# Editing an antibody against a DUF2835 domain-containing protein

Our starting design is an antibody Fv whose heavy and light chains sit across a helix, a loop and a strand of its target, a DUF2835 domain-containing protein from Verrucomicrobiota. Every structure and binding outcome here is computed, and none has been tested at the bench.

The target, possibly one domain of the full protein: MSTSAYFYLKLTTEELLEYYQGYKIFVRVRTYQGFTIKFRAEHLRQWVTPLGIDGEFEIVFDKHNQFVSLRRLRAKGV

The starting design: VH: EVQLQQSGAELVRPGASVKLSCTASGFSLADGVIHWVKQRPEQGLEWIGRIHVELGITRYAPKFQDKATITADTSSNTAYLQLSSLTSEDTAVYYCTRPLIDSGDYKEYWGQGTTLTVSS VL: DIQMTQTTSSLSASLGDRVTISCRASQDIDDELNWYQQKPDGTVKLLIYYASYLESGVPSRFSGSGSGTDYSLTISNLEQEDIATYFCQQFYKSPVTFGGGTKLEIK

Predicted structure:
């Protein structure tokens, strides 16, 4: 059975460089459900802007805790 | 094949400057980060700093802030380490390295090292 | 700066042995630690990333473990090609720092 979790993530461009093109390959977030997850930063690539990342996300894992999907929830504001 | 090729050994005098190079083949530096690492025989490995090549954004260890300048040239696919005001403490082997995600896997490539000797 | 300590600087073992190399951080580094092998010719290779993940192409006799401040590299069934110096590295906090290295020799 897959599991869904939700989180808010804000990273500046320089912070993203630590996750994409430096030593750090996992993003660690606390979910709205109250637990901490780690997932590969490569899954954020399509959401990167010149100002970094700022948004809410849904992440889905399968029954083996393998990544299934990441999608951005509706962004508010400009 | 992916590799980082570093410039040849250097023998320089105290007080001079030197510029070491690290050329990538099999991939573009423009999308990546290059780190520089110093190794002295009795001191192990020391991280000097890194550059994000396309953006030109650098970070240095505090010890090297006034010693090292890291640059890159995307047209030649080459990163550089410049060391100034050389002393005998700068005698070391210098490595460039490139961490990246390749086909979903984490990889880290290392150059072969460049020996710098600072001698009067 | 986060100090990385490898208390054993040199280690001798026999072929087929199991050896464990220790690395201690001066503070919790949240598993953000790599292990490297440097052969006598100077060639450096990543073995283990994030404390316990085996790099592709590295033999399964290598493994990493630990958490918090205490980490270990284990080599089971030691082979001749494992003659090298082994370094840990933290990347939790800038500047990136390395342990002093553990030189492994086959007796």
């Amino acid at each position: 059975m897959s599991t869904s979790a939700y989180f808010y993530l804000k990273l500046t461009t320089e912070e993203l460089l630590e996750y994409y093109q430096g030593y750090k390959i996992f993003v660690r977030v606390r979910t709205y459900q109250g637990f901490t997850i780690k997932f590969r930063a490569e899954h954020l690539r399509q959401w990167v802007t010149p100002l970094g990342i700022d948004g809410e996300f849904e992440i889905v894992f399968d029954k083996h805790n393998q990544f299934v999907s990441l999608r951005r929830l509706r962004a508010k504001g400009v | 094949e992916v590799q980082l090729q570093q410039s040849g050994a250097e023998l320089v005098r105290p007080g001079a400057s030197v510029k070491l190079s690290c050329t990538a083949s099999g991939f573009s530096l423009a999308d990546g980060v290059i780190h520089w690492v110093k190794q002295r025989p009795e001191q192990g490995l020391e991280w000097i700093g890194r550059i994000h090549v396309e953006l030109g954004i650098t970070r240095y260890a505090p010890k090297f802030q006034d010693k090292a300048t890291i640059t890159a040239d995307t047209s030649s696919n080459t990163a550089y380490l410049q060391l100034s005001s050389l002393t005998s403490e700068d005698t070391a082997v210098y490595y460039c390295t490139r961490p990246l995600i390749d086909s979903g896997d984490y990889k880290e490539y290392w150059g072969q090292g460049t020996t710098l000797t600072v001698s009067s | 700066d986060i100090q990385m300590t490898q208390t054993t600087s040199s280690l001798s073992a026999s072929l087929g042995d199991r050896v464990t190399i220790s690395c201690r951080a001066s503070q919790d580094i949240d598993d953000e630690l790599n292990w490297y092998q440097q052969k006598p010719d100077g060639t450096v290779k990543l073995l283990i990333y994030y404390a316990s993940y085996l790099e592709s192409g590295v033999p399964s006799r290598f493994s990493g473990s630990g958490s918090g401040t205490d980490y270990s590299l284990t080599i089971s069934n030691l082979e001749q090609e494992d003659i090298a110096t082994y370094f840990c590295q933290q990347f939790y906090k800038s500047p990136v720092t390395f342990g002093g290295g553990t030189k492994l020799e086959i007796k």

Numbering runs sequentially along each chain, with no antibody scheme. Binder residues are marked heavy or light.

Along the target's helix, E14 and E18 form salt bridges with heavy R50 and heavy R59, while L17 rests against heavy H52. Target Q21 meets heavy V33 and the backbone of heavy D31. In the loop, target Y23 nestles between the chains, target K24 pairs with light E32, and light F91 touches both. Light Y50 lies along target K24, I25 and F26, and light D30 reaches target R28 on the strand.

## Round 1: light F91L and Y92D

Do light F91L and Y92D do anything to binding? Yes, they are predicted to weaken it greatly. Light F91 lies against target Y23 and K24, and the backbone of light Y92 hydrogen-bonds to that lysine. Leucine offers less surface than the ring, and aspartate adds a charge. Either could be responsible, since the variant has no reliable pose to inspect. The starting design remains the current lead.

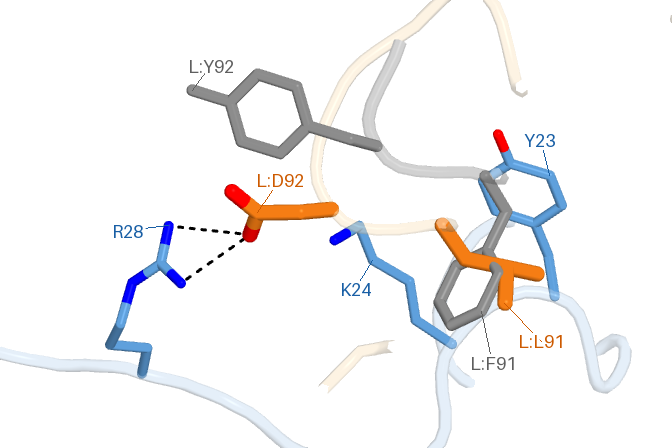
Light F91L and Y92D beside target Y23, K24 and R28, with old side chains gray, new ones orange and target residues blue. In every panel, a dashed line is a polar contact in that particular model; the text goes by what most predictions agree on, which may be fewer bonds.

## Round 2: light Y50R

What should we expect from light Y50R? Probably far weaker binding. The tyrosine covers target K24, I25 and F26 and hydrogen-bonds to the I25 backbone. With arginine, the binder cannot be placed with confidence. A plausible reading is that this patch suits a flat ring better than a flexible cation so near target K24.

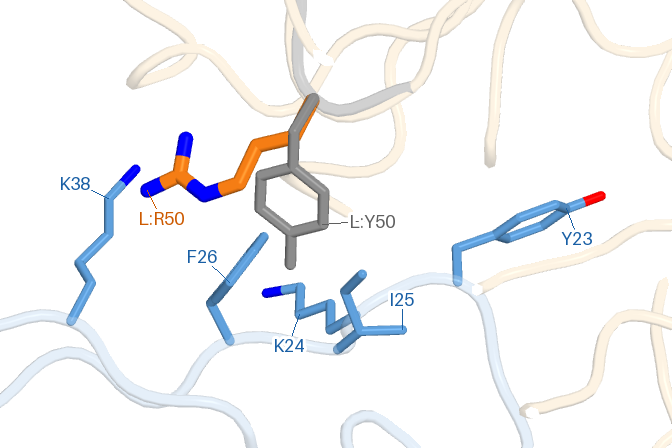
Light Y50R, laid onto the earlier design's pose, near target K24, I25 and F26.

## Round 3: heavy I101M and G104Y, light Y50K

Would we regret ordering heavy I101M and G104Y with light Y50K? Probably, as predicted binding falls sharply. In the current lead, heavy I101 and light Y50 both touch target I25, while heavy G104 grazes target R40. No dependable pose emerges afterward. Lysine may repeat arginine's problem at light 50, but the heavy edits could also contribute.

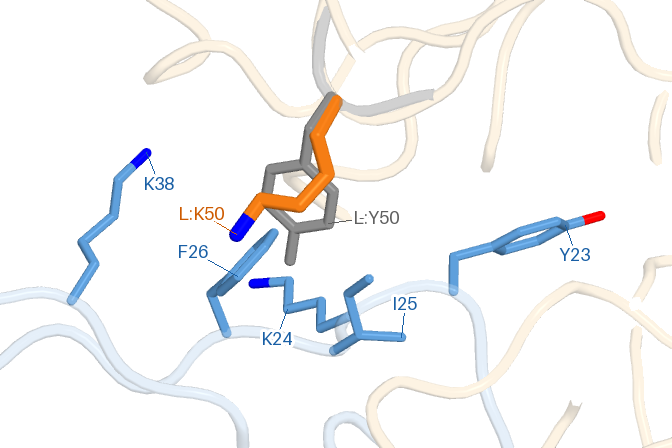
Light Y50K, laid onto the earlier design's pose, near target K24, I25 and F26.

## Round 4: light Y50F and F91M

Do light Y50F and F91M make any difference? Yes, computed binding is much weaker. Phenylalanine lacks the hydroxyl that light Y50 can offer the target I25 backbone, and methionine replaces the ring beside target Y23 and K24. The edits look mild, yet the pose becomes uncertain, and we cannot separate their effects.

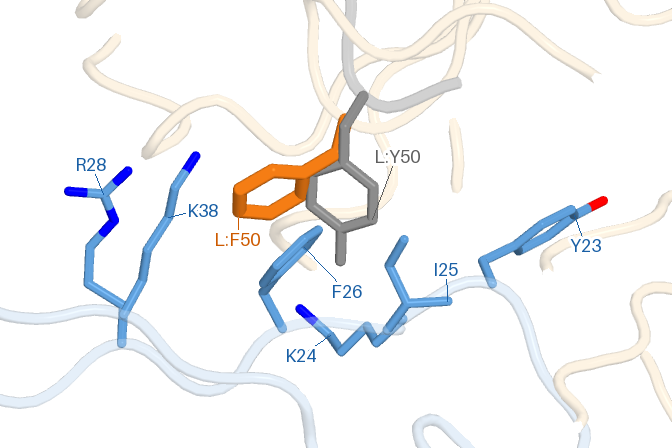
Light Y50F with target Y23, K24, I25 and F26.

## Round 5: heavy D31M, light E32I and N34D

What is the likely outcome of heavy D31M with light E32I and N34D? A large predicted loss of binding. Beforehand, the heavy D31 backbone bonds to target Q21, light E32 pairs with target K24, and light N34 brushes target Y23. Isoleucine cannot form that salt bridge, which makes it a suspect, though there is no trustworthy pose to check.

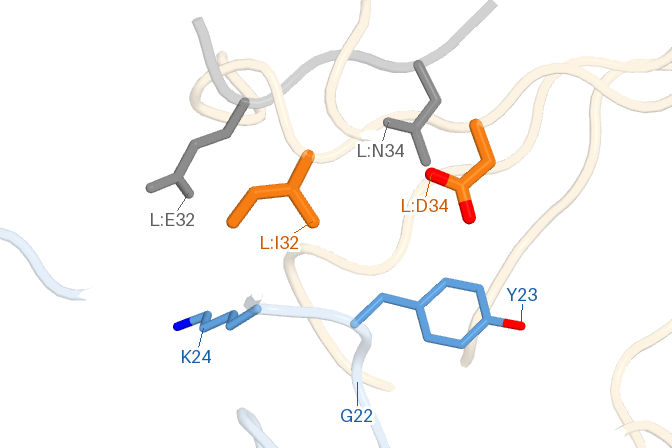
Light E32I and N34D around target G22, Y23 and K24.

## Round 6: heavy D31S and E108V, light Y92F

Would we regret ordering heavy D31S and E108V with light Y92F? No, predicted binding improves. Heavy S31 and light F92 keep their hydrogen bonds to target Q21 and K24, which come from the binder's backbone. Heavy V108 settles against target Y23, which the glutamate hardly reaches. Elsewhere, heavy Y106 gains a bond to the target Y23 backbone, and light D30 a salt bridge to target K38.

A nonpolar neighbor may suit the target's tyrosine ring better, but the credit belongs to the set. All three edits enter the current lead.

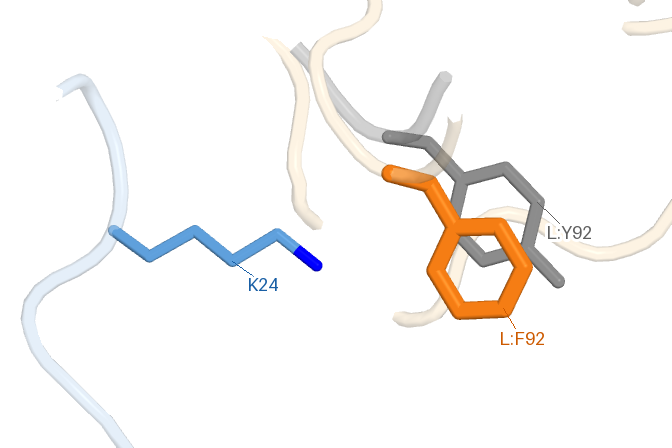
Light Y92F beside target K24.

## Round 7: heavy V33D, light Y50W and F92W

Does binding respond to heavy V33D with light Y50W and F92W? Yes, it is predicted to weaken. Heavy D33 still touches target Q21, and light W92 keeps its backbone bond. Light W50 covers the same patch but loses the bond to the target I25 backbone.

Although light Y53 now meets target F26, heavy I101 leaves target I25, and salt bridges break between heavy R50 and target E14 and between light D30 and target K38. Perhaps the larger rings shift the fit. The current lead stands.

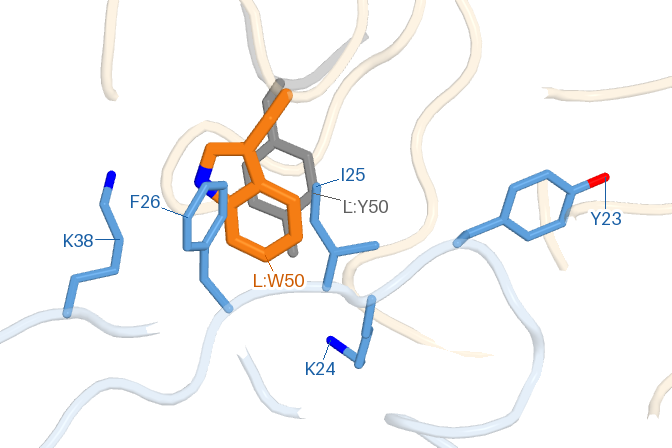
Light Y50W against target K24, I25 and F26.

## Round 8: light D30Y and S94I

What should we expect from light D30Y and S94I? Probably much stronger binding. Light Y30 gives up salt bridges to target R28 and K38 while staying against R28. Light I94 just reaches target E18, where serine has no steady contact. A ring can lie favorably along arginine and is cheaper to strip of water than a carboxylate, but the contacts do not really explain so large a gain. Both edits carry forward.

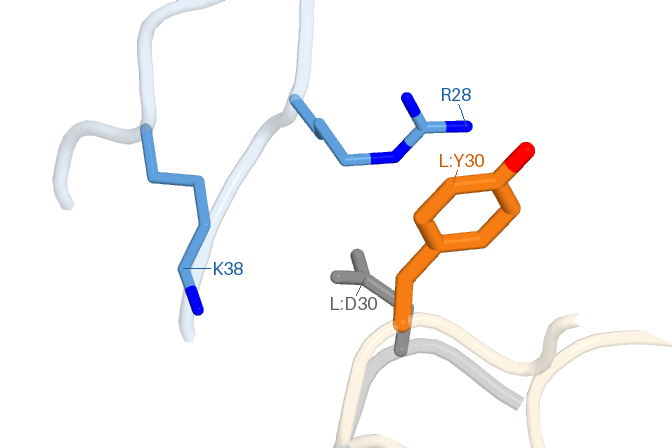
Light D30Y with target R28 and K38.

## Round 9: heavy R50Q, light Y30F and F92L

Is heavy R50Q with light Y30F and F92L an order we would regret? Probably, since modelled binding is far worse. The light positions keep their contacts with target R28 and K24. Heavy Q50, however, loses the salt bridges to target E14 and E18 and only skims L17 and Q21. Neighboring contacts rearrange, with Q21 exchanging hydrogen-bond partners. The missing charge seems the likeliest cause, though it is not tested alone.

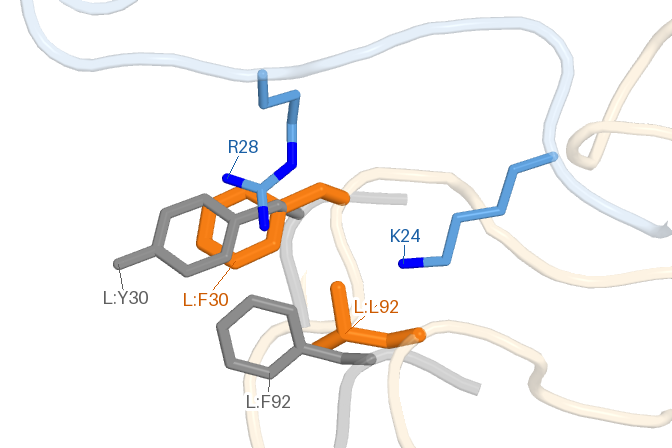
Light F92L and Y30F near target K24 and R28.

## Round 10: heavy H52Y

Does heavy H52Y do anything to binding? Yes, it strengthens it in the prediction. Like histidine, tyrosine rests on target L17 and Q21, but its hydrogen bond goes to the target E18 backbone instead of Q21. Heavy V33 loses touch with target Q21. The longer side chain seems to fit this helix better, and the edit joins the current lead.

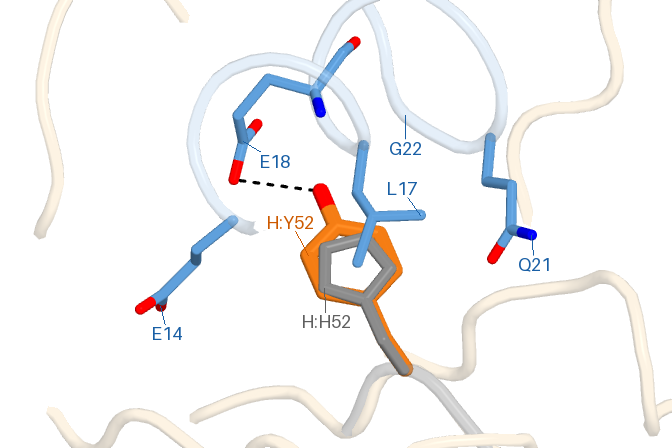
Heavy H52Y among target L17, E18 and Q21.

## Round 11: heavy Y52V, light Y53M

What is the likely outcome of heavy Y52V with light Y53M? Much weaker predicted binding. Valine keeps target L17 but loses Q21 and the E18 backbone bond, while light M53 gives up a faint contact with target F26. Heavy V33 and heavy L55 pick up contacts on the helix, apparently without compensating. This fits a need for reach at heavy 52, though the light edit may share the blame.

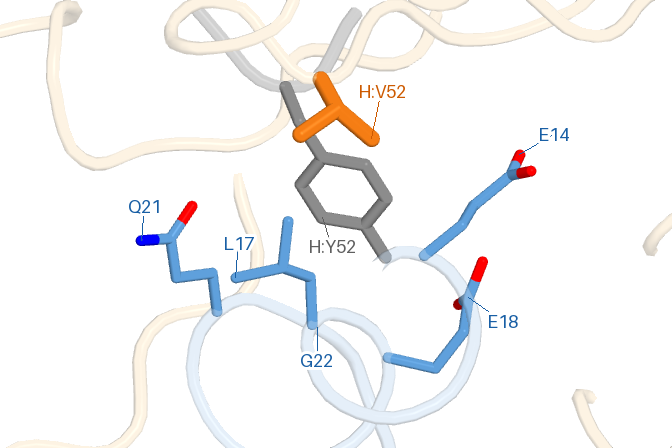
Heavy Y52V among target L17, E18 and Q21.

## Round 12: heavy I57L, light E32K and F91L

Would we be sorry to order heavy I57L with light E32K and F91L? Probably, because computed binding drops steeply. In the current lead, heavy I57 touches target E14, light E32 pairs with target K24, and light F91 lies against target Y23 and K24. The variant finds no convincing pose. Lysine facing lysine should repel, and losing the ring may add to the damage.

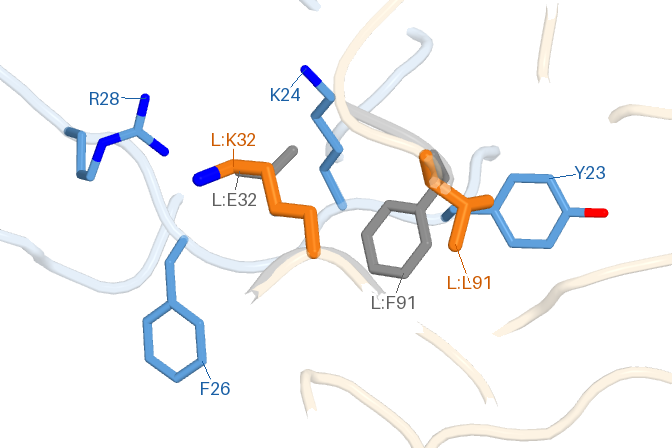
Light E32K and F91L, laid onto the earlier design's pose, near target Y23 and K24.

## Round 13: heavy R59Y, light Y30D and F92M

Does heavy R59Y with light Y30D and F92M change binding? Yes, it is predicted to be far weaker. Heavy Y59 loses the salt bridge to target E14 and finds no steady partner. Light M92 keeps its backbone bond, and light D30 recovers its bridges to target R28 and K38. Notice that regaining those bridges does not rescue the combination.

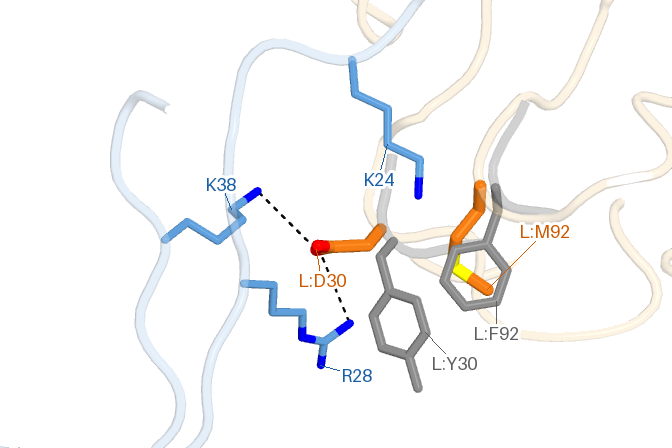
Light Y30D and F92M with target K24, R28 and K38.

## Round 14: heavy R50H, light N34G

What should we expect from heavy R50H with light N34G? Probably greatly diminished binding. Histidine, shorter and mostly neutral, loses the salt bridges to target E14 and E18, and heavy Y52 loses its bond to the target E18 backbone. Light G34 drops a marginal contact with target Y23. As in round 9, suspicion falls on the missing arginine.

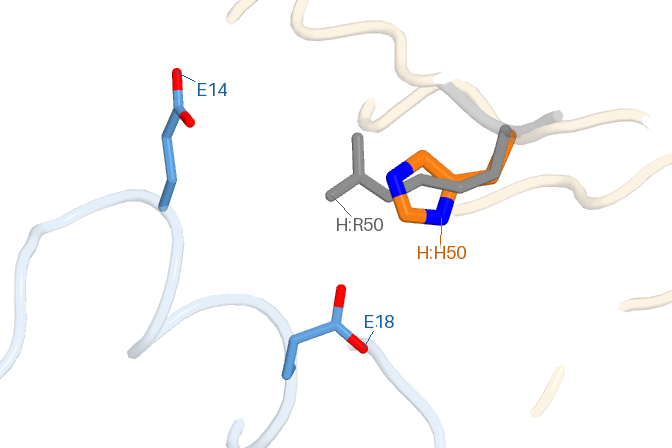
Heavy R50H facing target E14 and E18.

## Round 15: heavy R59I

Would we regret ordering heavy R59I? Probably, as predicted binding gets much worse. Isoleucine touches target E14 but cannot pair with its charge. Heavy R50 also loses its bridge to that glutamate, and heavy Y52 its bond to the target E18 backbone, although heavy V33 regains target Q21. The arginine appears to support its neighbors' contacts as well as its own.

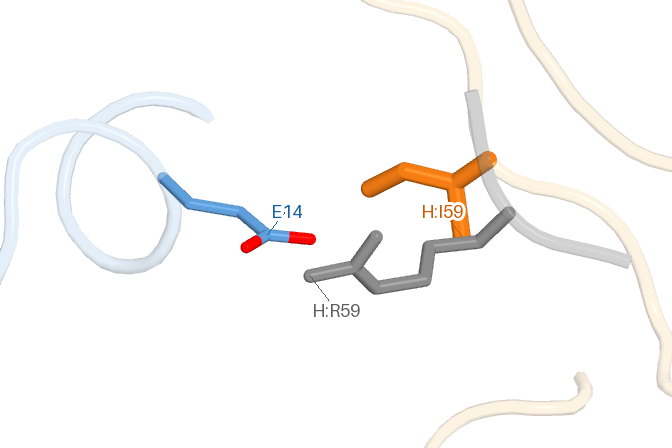
Heavy R59I beside target E14.

## Round 16: heavy L55F

Does heavy L55F do anything to binding? Not really, the prediction is about the same. Leucine grazes target T13 and L17, whereas phenylalanine rests properly on L17, and heavy R59 adds packing against target E14. Extra contact need not mean extra benefit, and the current lead keeps its leucine.

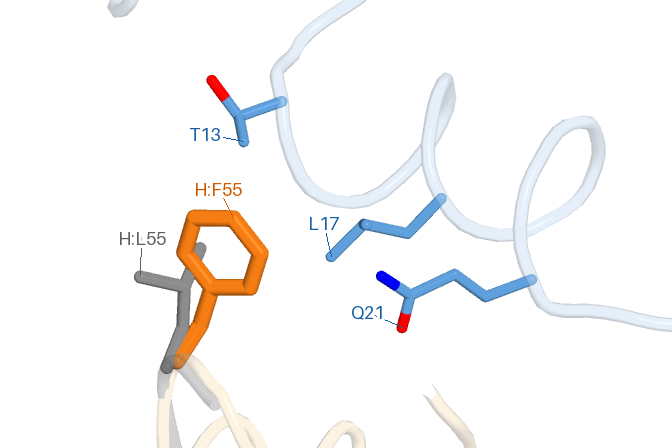
Heavy L55F near target T13, L17 and Q21.

## The resulting design

The best design is the one from round 10, predicted to bind far better than the start and with a confidently modelled interface. It carries heavy D31S, H52Y and E108V, and light D30Y, Y92F and S94I.

Its sequence: VH: EVQLQQSGAELVRPGASVKLSCTASGFSLASGVIHWVKQRPEQGLEWIGRIYVELGITRYAPKFQDKATITADTSSNTAYLQLSSLTSEDTAVYYCTRPLIDSGDYKVYWGQGTTLTVSS VL: DIQMTQTTSSLSASLGDRVTISCRASQDIYDELNWYQQKPDGTVKLLIYYASYLESGVPSRFSGSGSGTDYSLTISNLEQEDIATYFCQQFFKIPVTFGGGTKLEIK

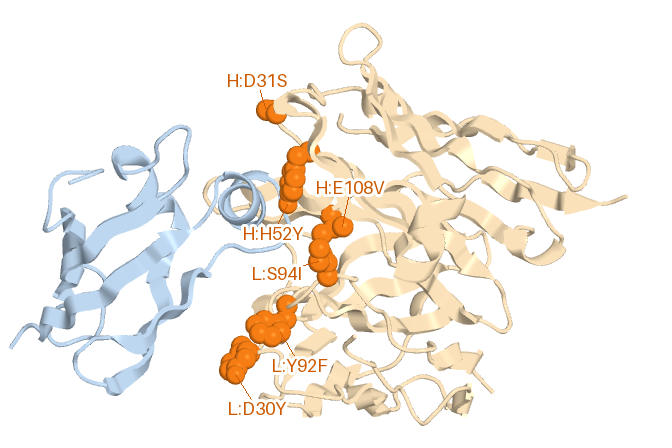
The whole final complex, with the target pale blue, the binder pale orange and side chains that differ from the start as orange spheres.

## What does this target want from a binder?

At the helix, the predictions favor arginines at heavy 50 and 59, facing target E14 and E18. They also favor tyrosine at heavy 52, which covers target L17 and Q21 while reaching the E18 backbone. A ring at heavy 55 makes little difference.

At the loop, the favored designs surround target Y23 with heavy H35, P99, Y106 and V108 and light Q89 and F91. They offer target K24 a negative charge at light 32, and lay light Y50 along target K24 to F26. Light 92 and heavy 31 bond through their backbones, so their side-chain preferences are less clear. At the strand, tyrosine at light 30 against target R28 is favored in company with light I94.

The predictions argue against a positive charge at light 50 and against removing heavy R59. On the less direct evidence of combined edits, they also discourage replacing heavy R50, neutralizing or reversing light E32, shrinking heavy Y52, removing the ring at light 91, or exchanging light Y50 for another aromatic.